Side-chain changes in a nanobody against a transposase domain

The target was a transposase putative helix-turn-helix domain-containing protein from Pseudomonadota.

Target sequence: MALVMRRVTLKLYPSATQATEMERVCDLHRALYNAALQERIDAWRLSKTSIGYAAQCKSVTQIRRDDTAYLGLNAQSLQVTLKRLDMAFSHFFRRVKAGETPGFPRYKGRDRFPGWGYM

Starting nanobody, numbered sequentially along its chain: EVQLVESGGGLVQPGRSLTLSCAASGFTVSTSVLGWYRQAPGKQRELVAAIYFANTVNADSVKGRFTISRDNAKNSIYLQMNSLRPEDTALYYCAAASFANWEYAYWGQGTQVTVSS

Folding the sequences together gives this model.
Amino acid sequence: MALVMRRVTLKLYPSATQATEMERVCDLHRALYNAALQERIDAWRLSKTSIGYAAQCKSVTQIRRDDTAYLGLNAQSLQVTLKRLDMAFSHFFRRVKAGETPGFPRYKGRDRFPGWGYM
Amino acid sequence: EVQLVESGGGLVQPGRSLTLSCAASGFTVSTSVLGWYRQAPGKQRELVAAIYFANTVNADSVKGRFTISRDNAKNSIYLQMNSLRPEDTALYYCAAASFANWEYAYWGQGTQVTVSS
Repeated sequence: MALVMRRVTLKLYPSATQATEMERVCDLHRALYNAALQERIDAWRLSKTSIGYAAQCKSVTQIRRDDTAYLGLNAQSLQVTLKRLDMAFSHFFRRVKAGETPGFPRYKGRDRFPGWGYM
Repeated sequence: EVQLVESGGGLVQPGRSLTLSCAASGFTVSTSVLGWYRQAPGKQRELVAAIYFANTVNADSVKGRFTISRDNAKNSIYLQMNSLRPEDTALYYCAAASFANWEYAYWGQGTQVTVSS
């Protein structure tokens, strides 16, 4: 007897203005994710420096100060986005340690970044 | 249209300093991934320093001597190069990442730095 697991999802019906704003927010989170991924890659490539979640989260205040688009976003949501990257690296390292075929964390296009979250 | 324009290169004696500038247009440097690359004759282009929001990284070969920085008001990045050595002689490029490809896809024309007596 197979165990059946089901996720229930509620569909949103935003106005055109709301949909545009949601896409803008999603694009900002995706840009943060991809930049944080590049930072980790380059830090290791250049100087064997491992950059982690805590270090990247310390930058959130400065990011929001330097770009008003990010100032308008919830700071905890930005940290959740950085945590998603950190989890992708944790999964990668777990697979390497287990001797499994590892998938290195990948940059996200619009079709590969489903959204953002809150704590 | 994205453009990157380098300046500040020149001929200097060993031990001296130079500041390279890269003026960006068509995008905002404050939330972009930018870097300085160099290519010496007969060598592959190499990343020298990069800036990611509030953080920077440097190649080991220039650590402690080169500092990348950003001025958001001027939409520019800089490379302060101290204690220059003959092996720092190269064509220096400013580069910015393209999130479409997630590579450094936008490049300046380069500014030549020559370190010799």

All structures were computed, so every effect on binding is a prediction rather than a measurement.

The first round changed Y to F at position 52, in the binder's CDR2. Y52 lay against target Q38, E39 and D42 and hydrogen-bonded to D42. The modelled interaction got much weaker, and the variant could not be placed reliably. Phenylalanine lacks only the hydroxyl, which suggested that this group's hydrogen bonding mattered.

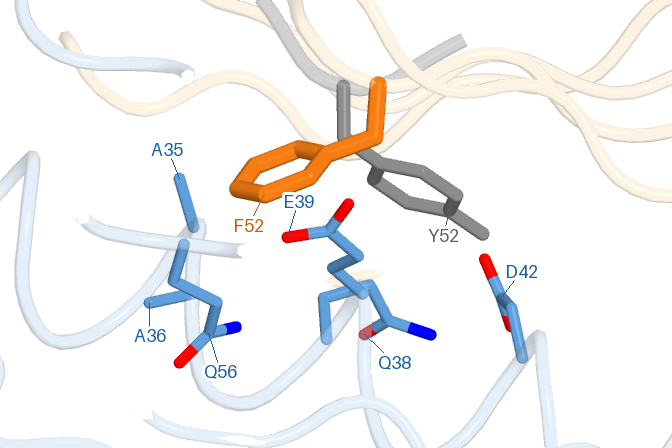
Y to F at position 52, with the old side chain gray, the new one orange and target residues, including Q38, E39 and D42, blue. Dashes in these pictures mark polar contacts in a single prediction; the description keeps to bonds found in a majority of the models.

Round two changed V to M at position 33 in CDR1, where valine touched target A35. The modelled interaction stayed about the same. Methionine only grazed target D42, apparently gaining little from its length, and valine was kept.

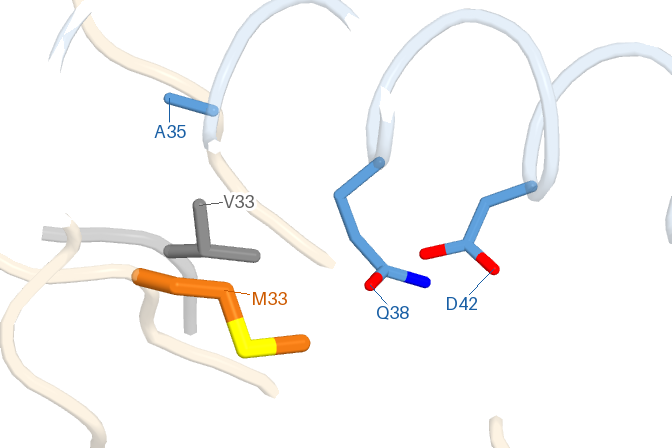
V to M at position 33, near target A35, Q38 and D42.

Next came N to I at position 55 in CDR2. N55 hydrogen-bonded to target E39 and S59. The modelled interaction became weaker, with no dependable binding geometry. Isoleucine's side chain cannot form hydrogen bonds, so it probably suited these polar partners poorly.

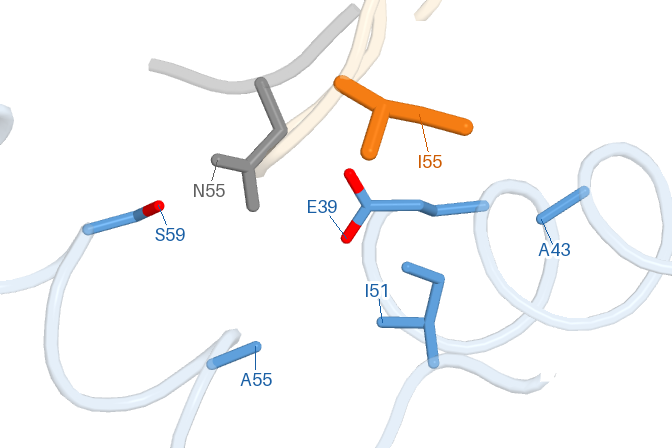
N to I at position 55, near target E39, A55 and S59.

Round four changed A to R at position 100, a CDR3 site without a consistent target contact. The modelled interaction was essentially unchanged. Arginine merely brushed target Y107 and was not carried forward.

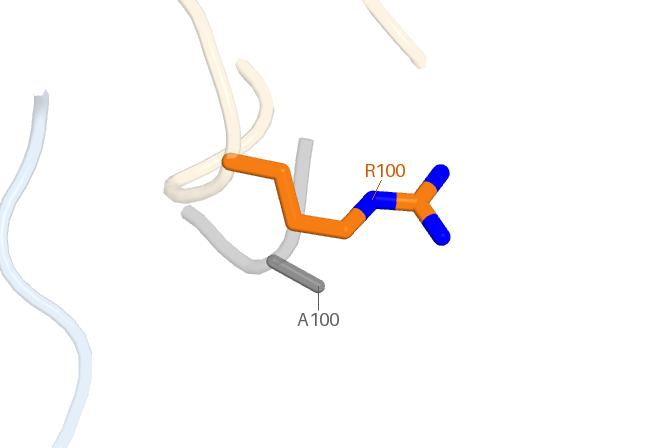
A to R at position 100, with the old binder overlaid on the new pose and no target residue close enough to draw.

Round five combined N to D at position 55 with A to T at position 59. N55 bonded to target E39 and S59, while A59 skimmed target L46. The result was a much weaker modelled interaction and an uncertain placement. Aspartate may have repelled target E39, though the two changes were not separated.

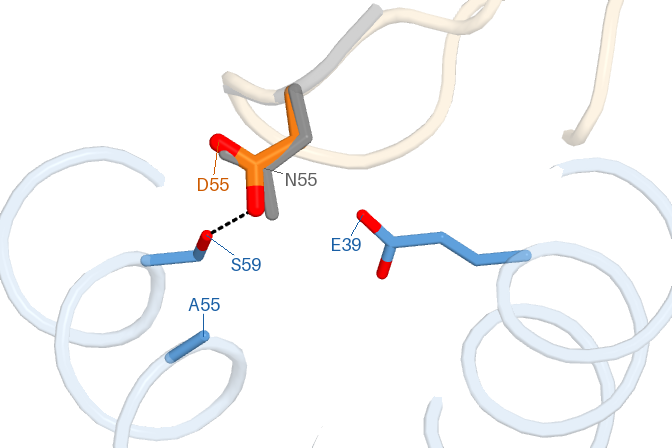
N to D at position 55, near target E39, A55 and S59.

Round six changed A to R at position 97 in CDR3, where alanine had no regular partner. The modelled interaction got stronger, and this variant replaced the start as the best design so far. R97 touched target Q38 only lightly, too little to explain the gain.

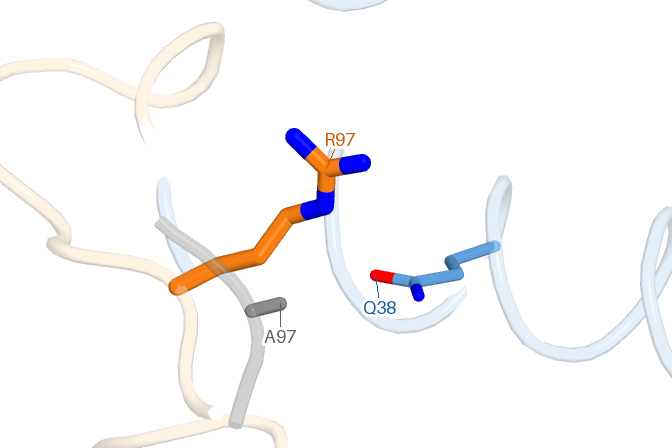
A to R at position 97, near target Q38.

Round seven changed A to W at position 54 in CDR2, where alanine rested against target Q62. The modelled interaction weakened. Tryptophan reached target L32, A35, A36, S59 and I63 and hydrogen-bonded to E39, but binder N55 lost its bond to target S59. The large ring probably disturbed its polar neighbours, offsetting the added contact.

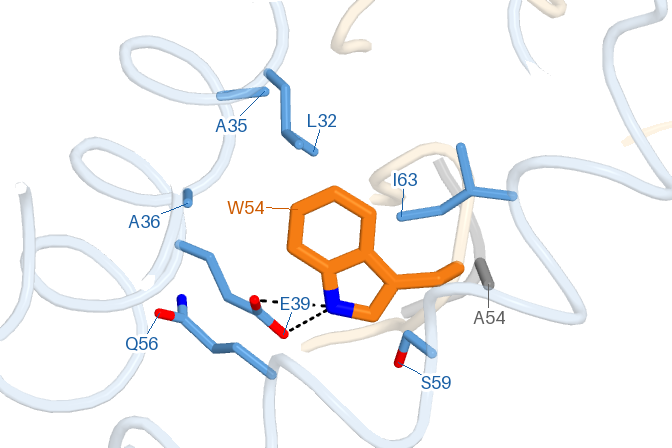
A to W at position 54, near target L32, A35, E39, S59 and I63.

Round eight paired N to Y at position 58 with W to F at position 102. N58 grazed target L46, and W102 in CDR3 covered target N34, A35 and Y107. The modelled interaction held about level, and neither change was kept. Y58 remained peripheral, while F102 retained the tryptophan's partners and added target Q38. Binder F53 lost contact with target A31.

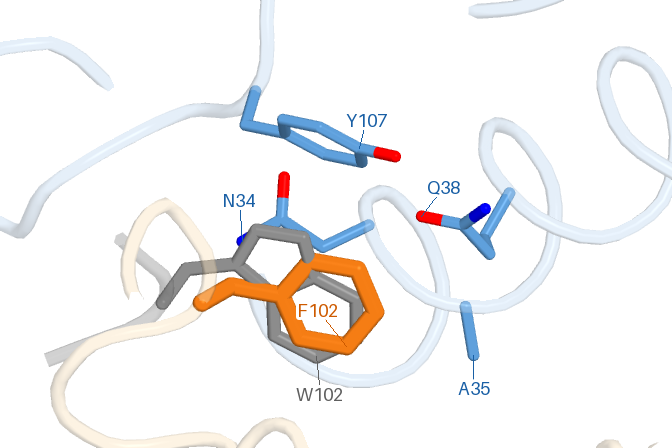
W to F at position 102, near target N34, A35, Q38 and Y107.

Round nine changed F to L at position 99 in CDR3. F99 sat against target A31, and its backbone hydrogen-bonded to target R30. The modelled interaction got much stronger, so L99 joined R97 in the best design so far. Leucine nestled among target A31, I63 and Y70. Binder S30 gained hydrogen bonds to target Q62 and D66, although binder V33 and F53 lost some packing. The smaller, branched side chain probably let the nanobody settle differently against the helices.

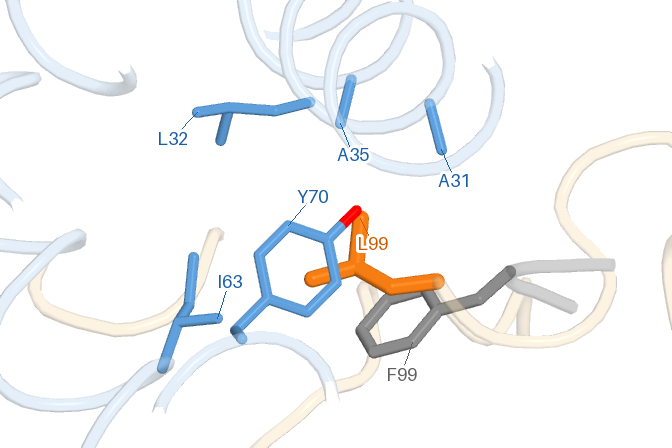
F to L at position 99, with the old binder overlaid on the new pose, near target A31, I63 and Y70.

Round ten combined N to Y at position 58 with A to R at position 100. N58 skimmed target L46 and S47, and A100 had no lasting contact. A stronger modelled interaction made this the best design so far, with both changes retained. Y58 still made only glancing contact, whereas R100 formed a salt bridge with target D67. Binder K63 gained a hydrogen bond to target S47, and binder S30 lost one to target D66. The fit with L99 may have offered arginine a partner it lacked in round four, but neither change was tested alone in this background.

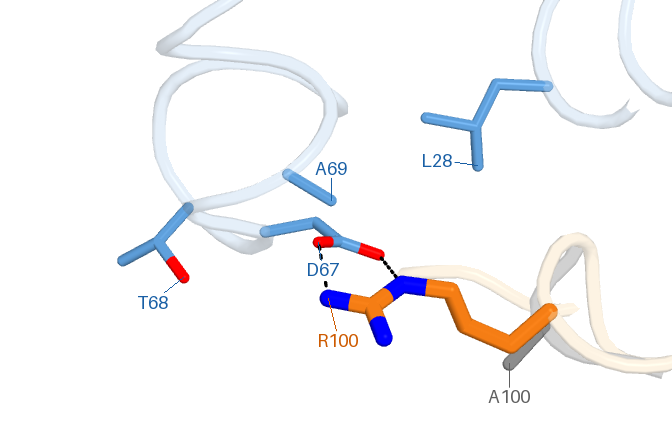
A to R at position 100, near target L28, D67, T68 and A69.

Round eleven tested W to F at position 102 alone. W102 now lay across target A31, N34, A35 and Q38. Little changed in the modelled interaction, and tryptophan stayed. Phenylalanine kept all these partners except Q38, suggesting that a smaller ring covered the important surface.

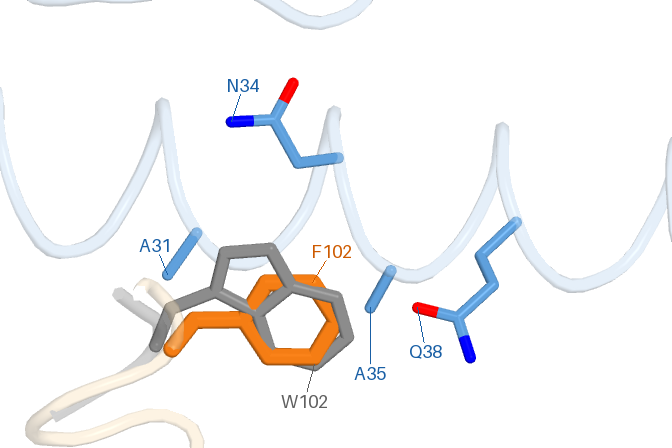
W to F at position 102, near target A31, N34, A35 and Q38.

Round twelve changed S to A at position 30 in CDR1. Serine touched target D66 and bonded through its backbone to target Q62. The modelled interaction was about as strong as before. Alanine preserved both contacts, neither of which needed a hydroxyl, but was not adopted.

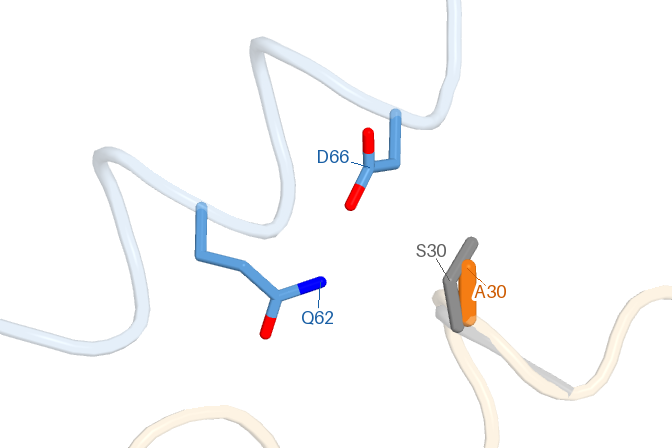
S to A at position 30, near target Q62 and D66.

Round thirteen changed T to I at position 31, where threonine leaned on target D66 and D67. The modelled interaction hardly moved, and threonine remained. Isoleucine met the same residues, so their shared branched shape may have sufficed.

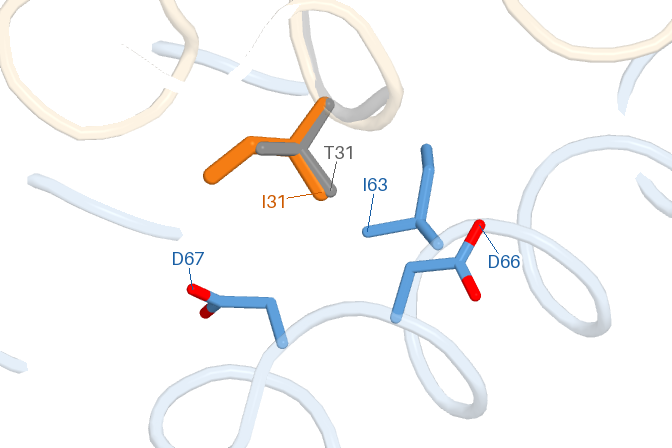
T to I at position 31, near target I63, D66 and D67.

Round fourteen joined V to I at position 57 with W to F at position 102. V57 touched target A43, and W102 covered target A31, N34, A35 and Q38. The pair left the modelled interaction about the same and was set aside. I57 additionally reached target D42 and L46, while F102 kept only N34 and A35. Both positions seemed tolerant of conservative changes.

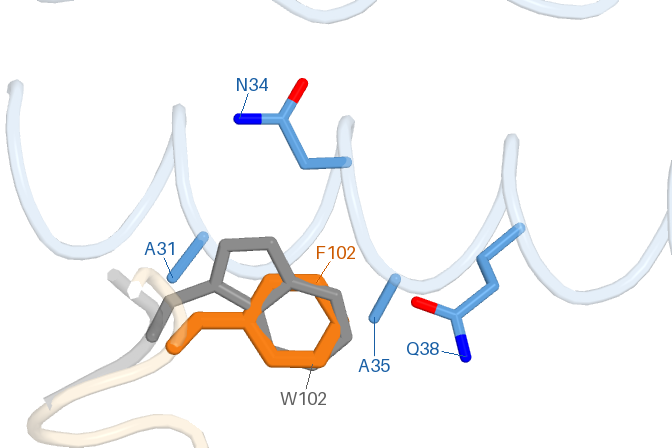
W to F at position 102, beside target A31, N34, A35 and Q38.

Round fifteen changed Y to M at position 58, where tyrosine brushed target L46 and S47. The modelled interaction remained similar, and tyrosine was kept. Methionine made equally light contact. Binder K63 lost its bond to target S47, while binder S30 bonded to target D66 and binder V57 reached target L46. An aromatic ring appeared unnecessary here.

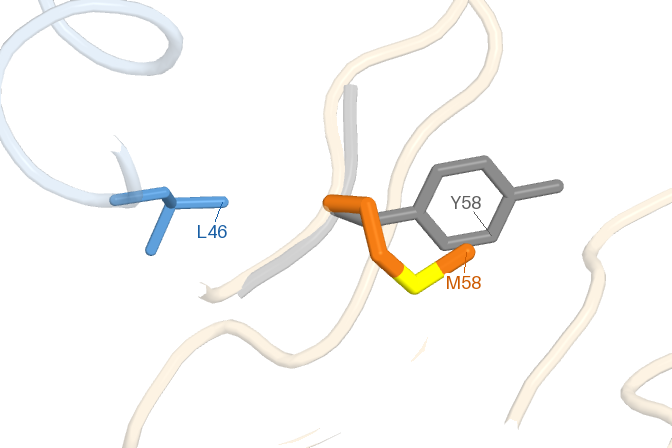
Y to M at position 58, near target L46.

Round sixteen combined S to Y at position 30 with Y to S at position 52. S30 contacted target Q62 and D66. Y52 lay along target Q38, E39 and D42, hydrogen-bonding to Q38, D42 and, through its backbone, S59. The modelled interaction became far weaker. Y30 kept the serine's contacts and added a bond to the backbone of target D66, but S52 engaged only target E39. Binder A54 lost its packing against target K58 and S59 as nearby contacts rearranged. Losing Y52 was the likelier cause, given round one, although this pair could not establish that.

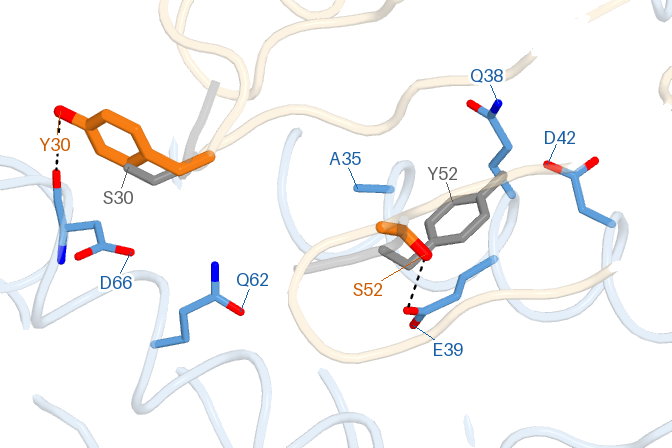
Y to S at position 52 and S to Y at position 30, near target Q38, E39, D42, Q62 and D66.

Round seventeen paired A to S at position 59 with L to F at position 99. A59 rested on target L46, and L99 on target A31, I63 and Y70. The modelled interaction weakened greatly. S59 in the binder still met target L46, and F99 added target L32 and A35 to the leucine's partners. However, binder S30, Y52 and K63 lost hydrogen bonds to target Q62, Q38 and S47, respectively. Together with round nine, this suggested that phenylalanine shifted the wider interface unfavorably, though serine may have contributed.

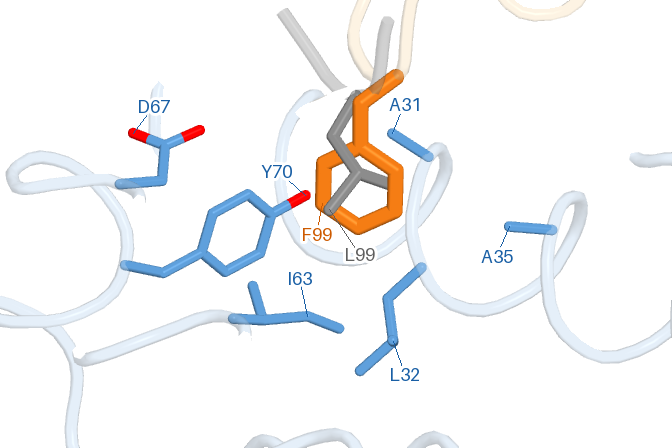
L to F at position 99, near target A31, L32, A35, I63 and Y70.

Round eighteen changed A to W at position 59, where alanine touched target L46. There was no clear shift in the modelled interaction, and alanine stayed. Tryptophan met the same leucine, while binder K63 lost its bond to target S47. The site apparently had room for bulk without rewarding it.

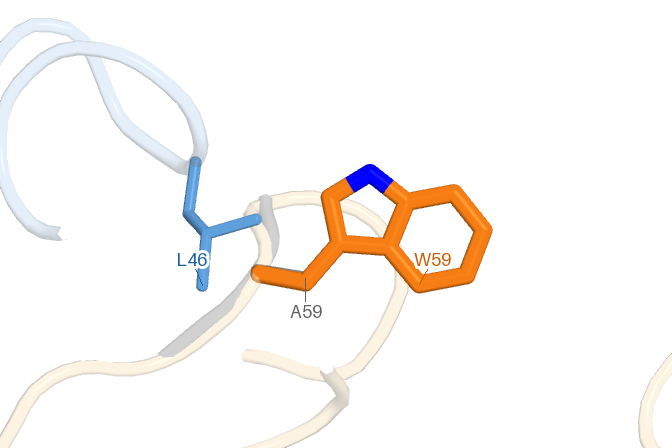
A to W at position 59, near target L46.

Round nineteen changed S to T at position 30, where serine touched target D66 and made a backbone bond to target Q62. The modelled interaction stayed much as it was, and serine was retained. Threonine kept both contacts, again suggesting that the backbone mattered more than the side chain.

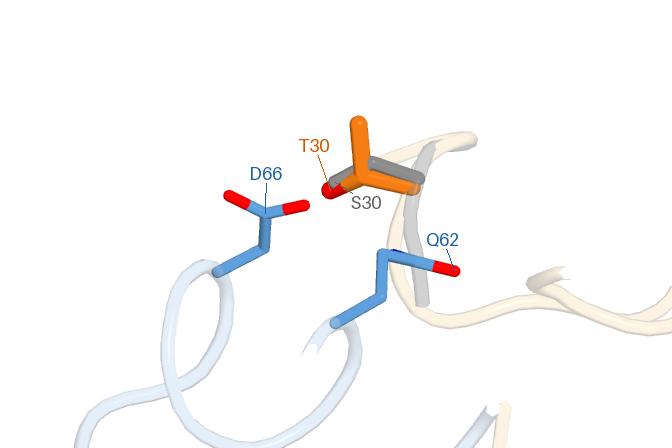
S to T at position 30, near target Q62 and D66.

The best design overall came from round ten and carried Y58, R97, L99 and R100. Its modelled interaction was much stronger than that of the start, and its interface was predicted with confidence.

Its sequence was: EVQLVESGGGLVQPGRSLTLSCAASGFTVSTSVLGWYRQAPGKQRELVAAIYFANTVYADSVKGRFTISRDNAKNSIYLQMNSLRPEDTALYYCAARSLRNWEYAYWGQGTQVTVSS

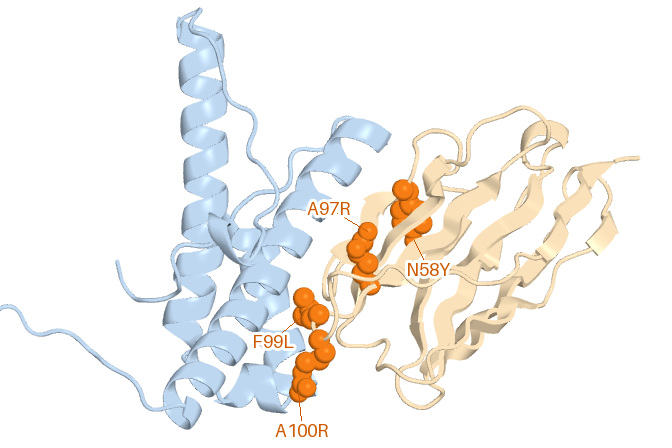
The whole final complex, with the target pale blue, the binder pale orange and side chains that differ from the start as orange spheres.

Against this target, the predictions favored a binder with polar anchors in CDR2 and a well-fitted hydrophobic side chain in CDR3. That meant tyrosine at position 52 for target Q38 and D42, asparagine at 55 for target E39, and leucine at 99 for target A31, I63 and Y70. Arginine was favored at 97 for unclear reasons, and possibly at 100 opposite target D67. Either tryptophan or phenylalanine served at 102, while binder positions 30, 31, 33, 57, 58 and 59 each tolerated some variation. The predictions argued against removing the hydroxyl-bearing ring at 52, placing isoleucine or probably an acid at 55, and using tryptophan at 54 or phenylalanine at 99, where a larger ring could touch more of the target yet cost hydrogen bonds elsewhere.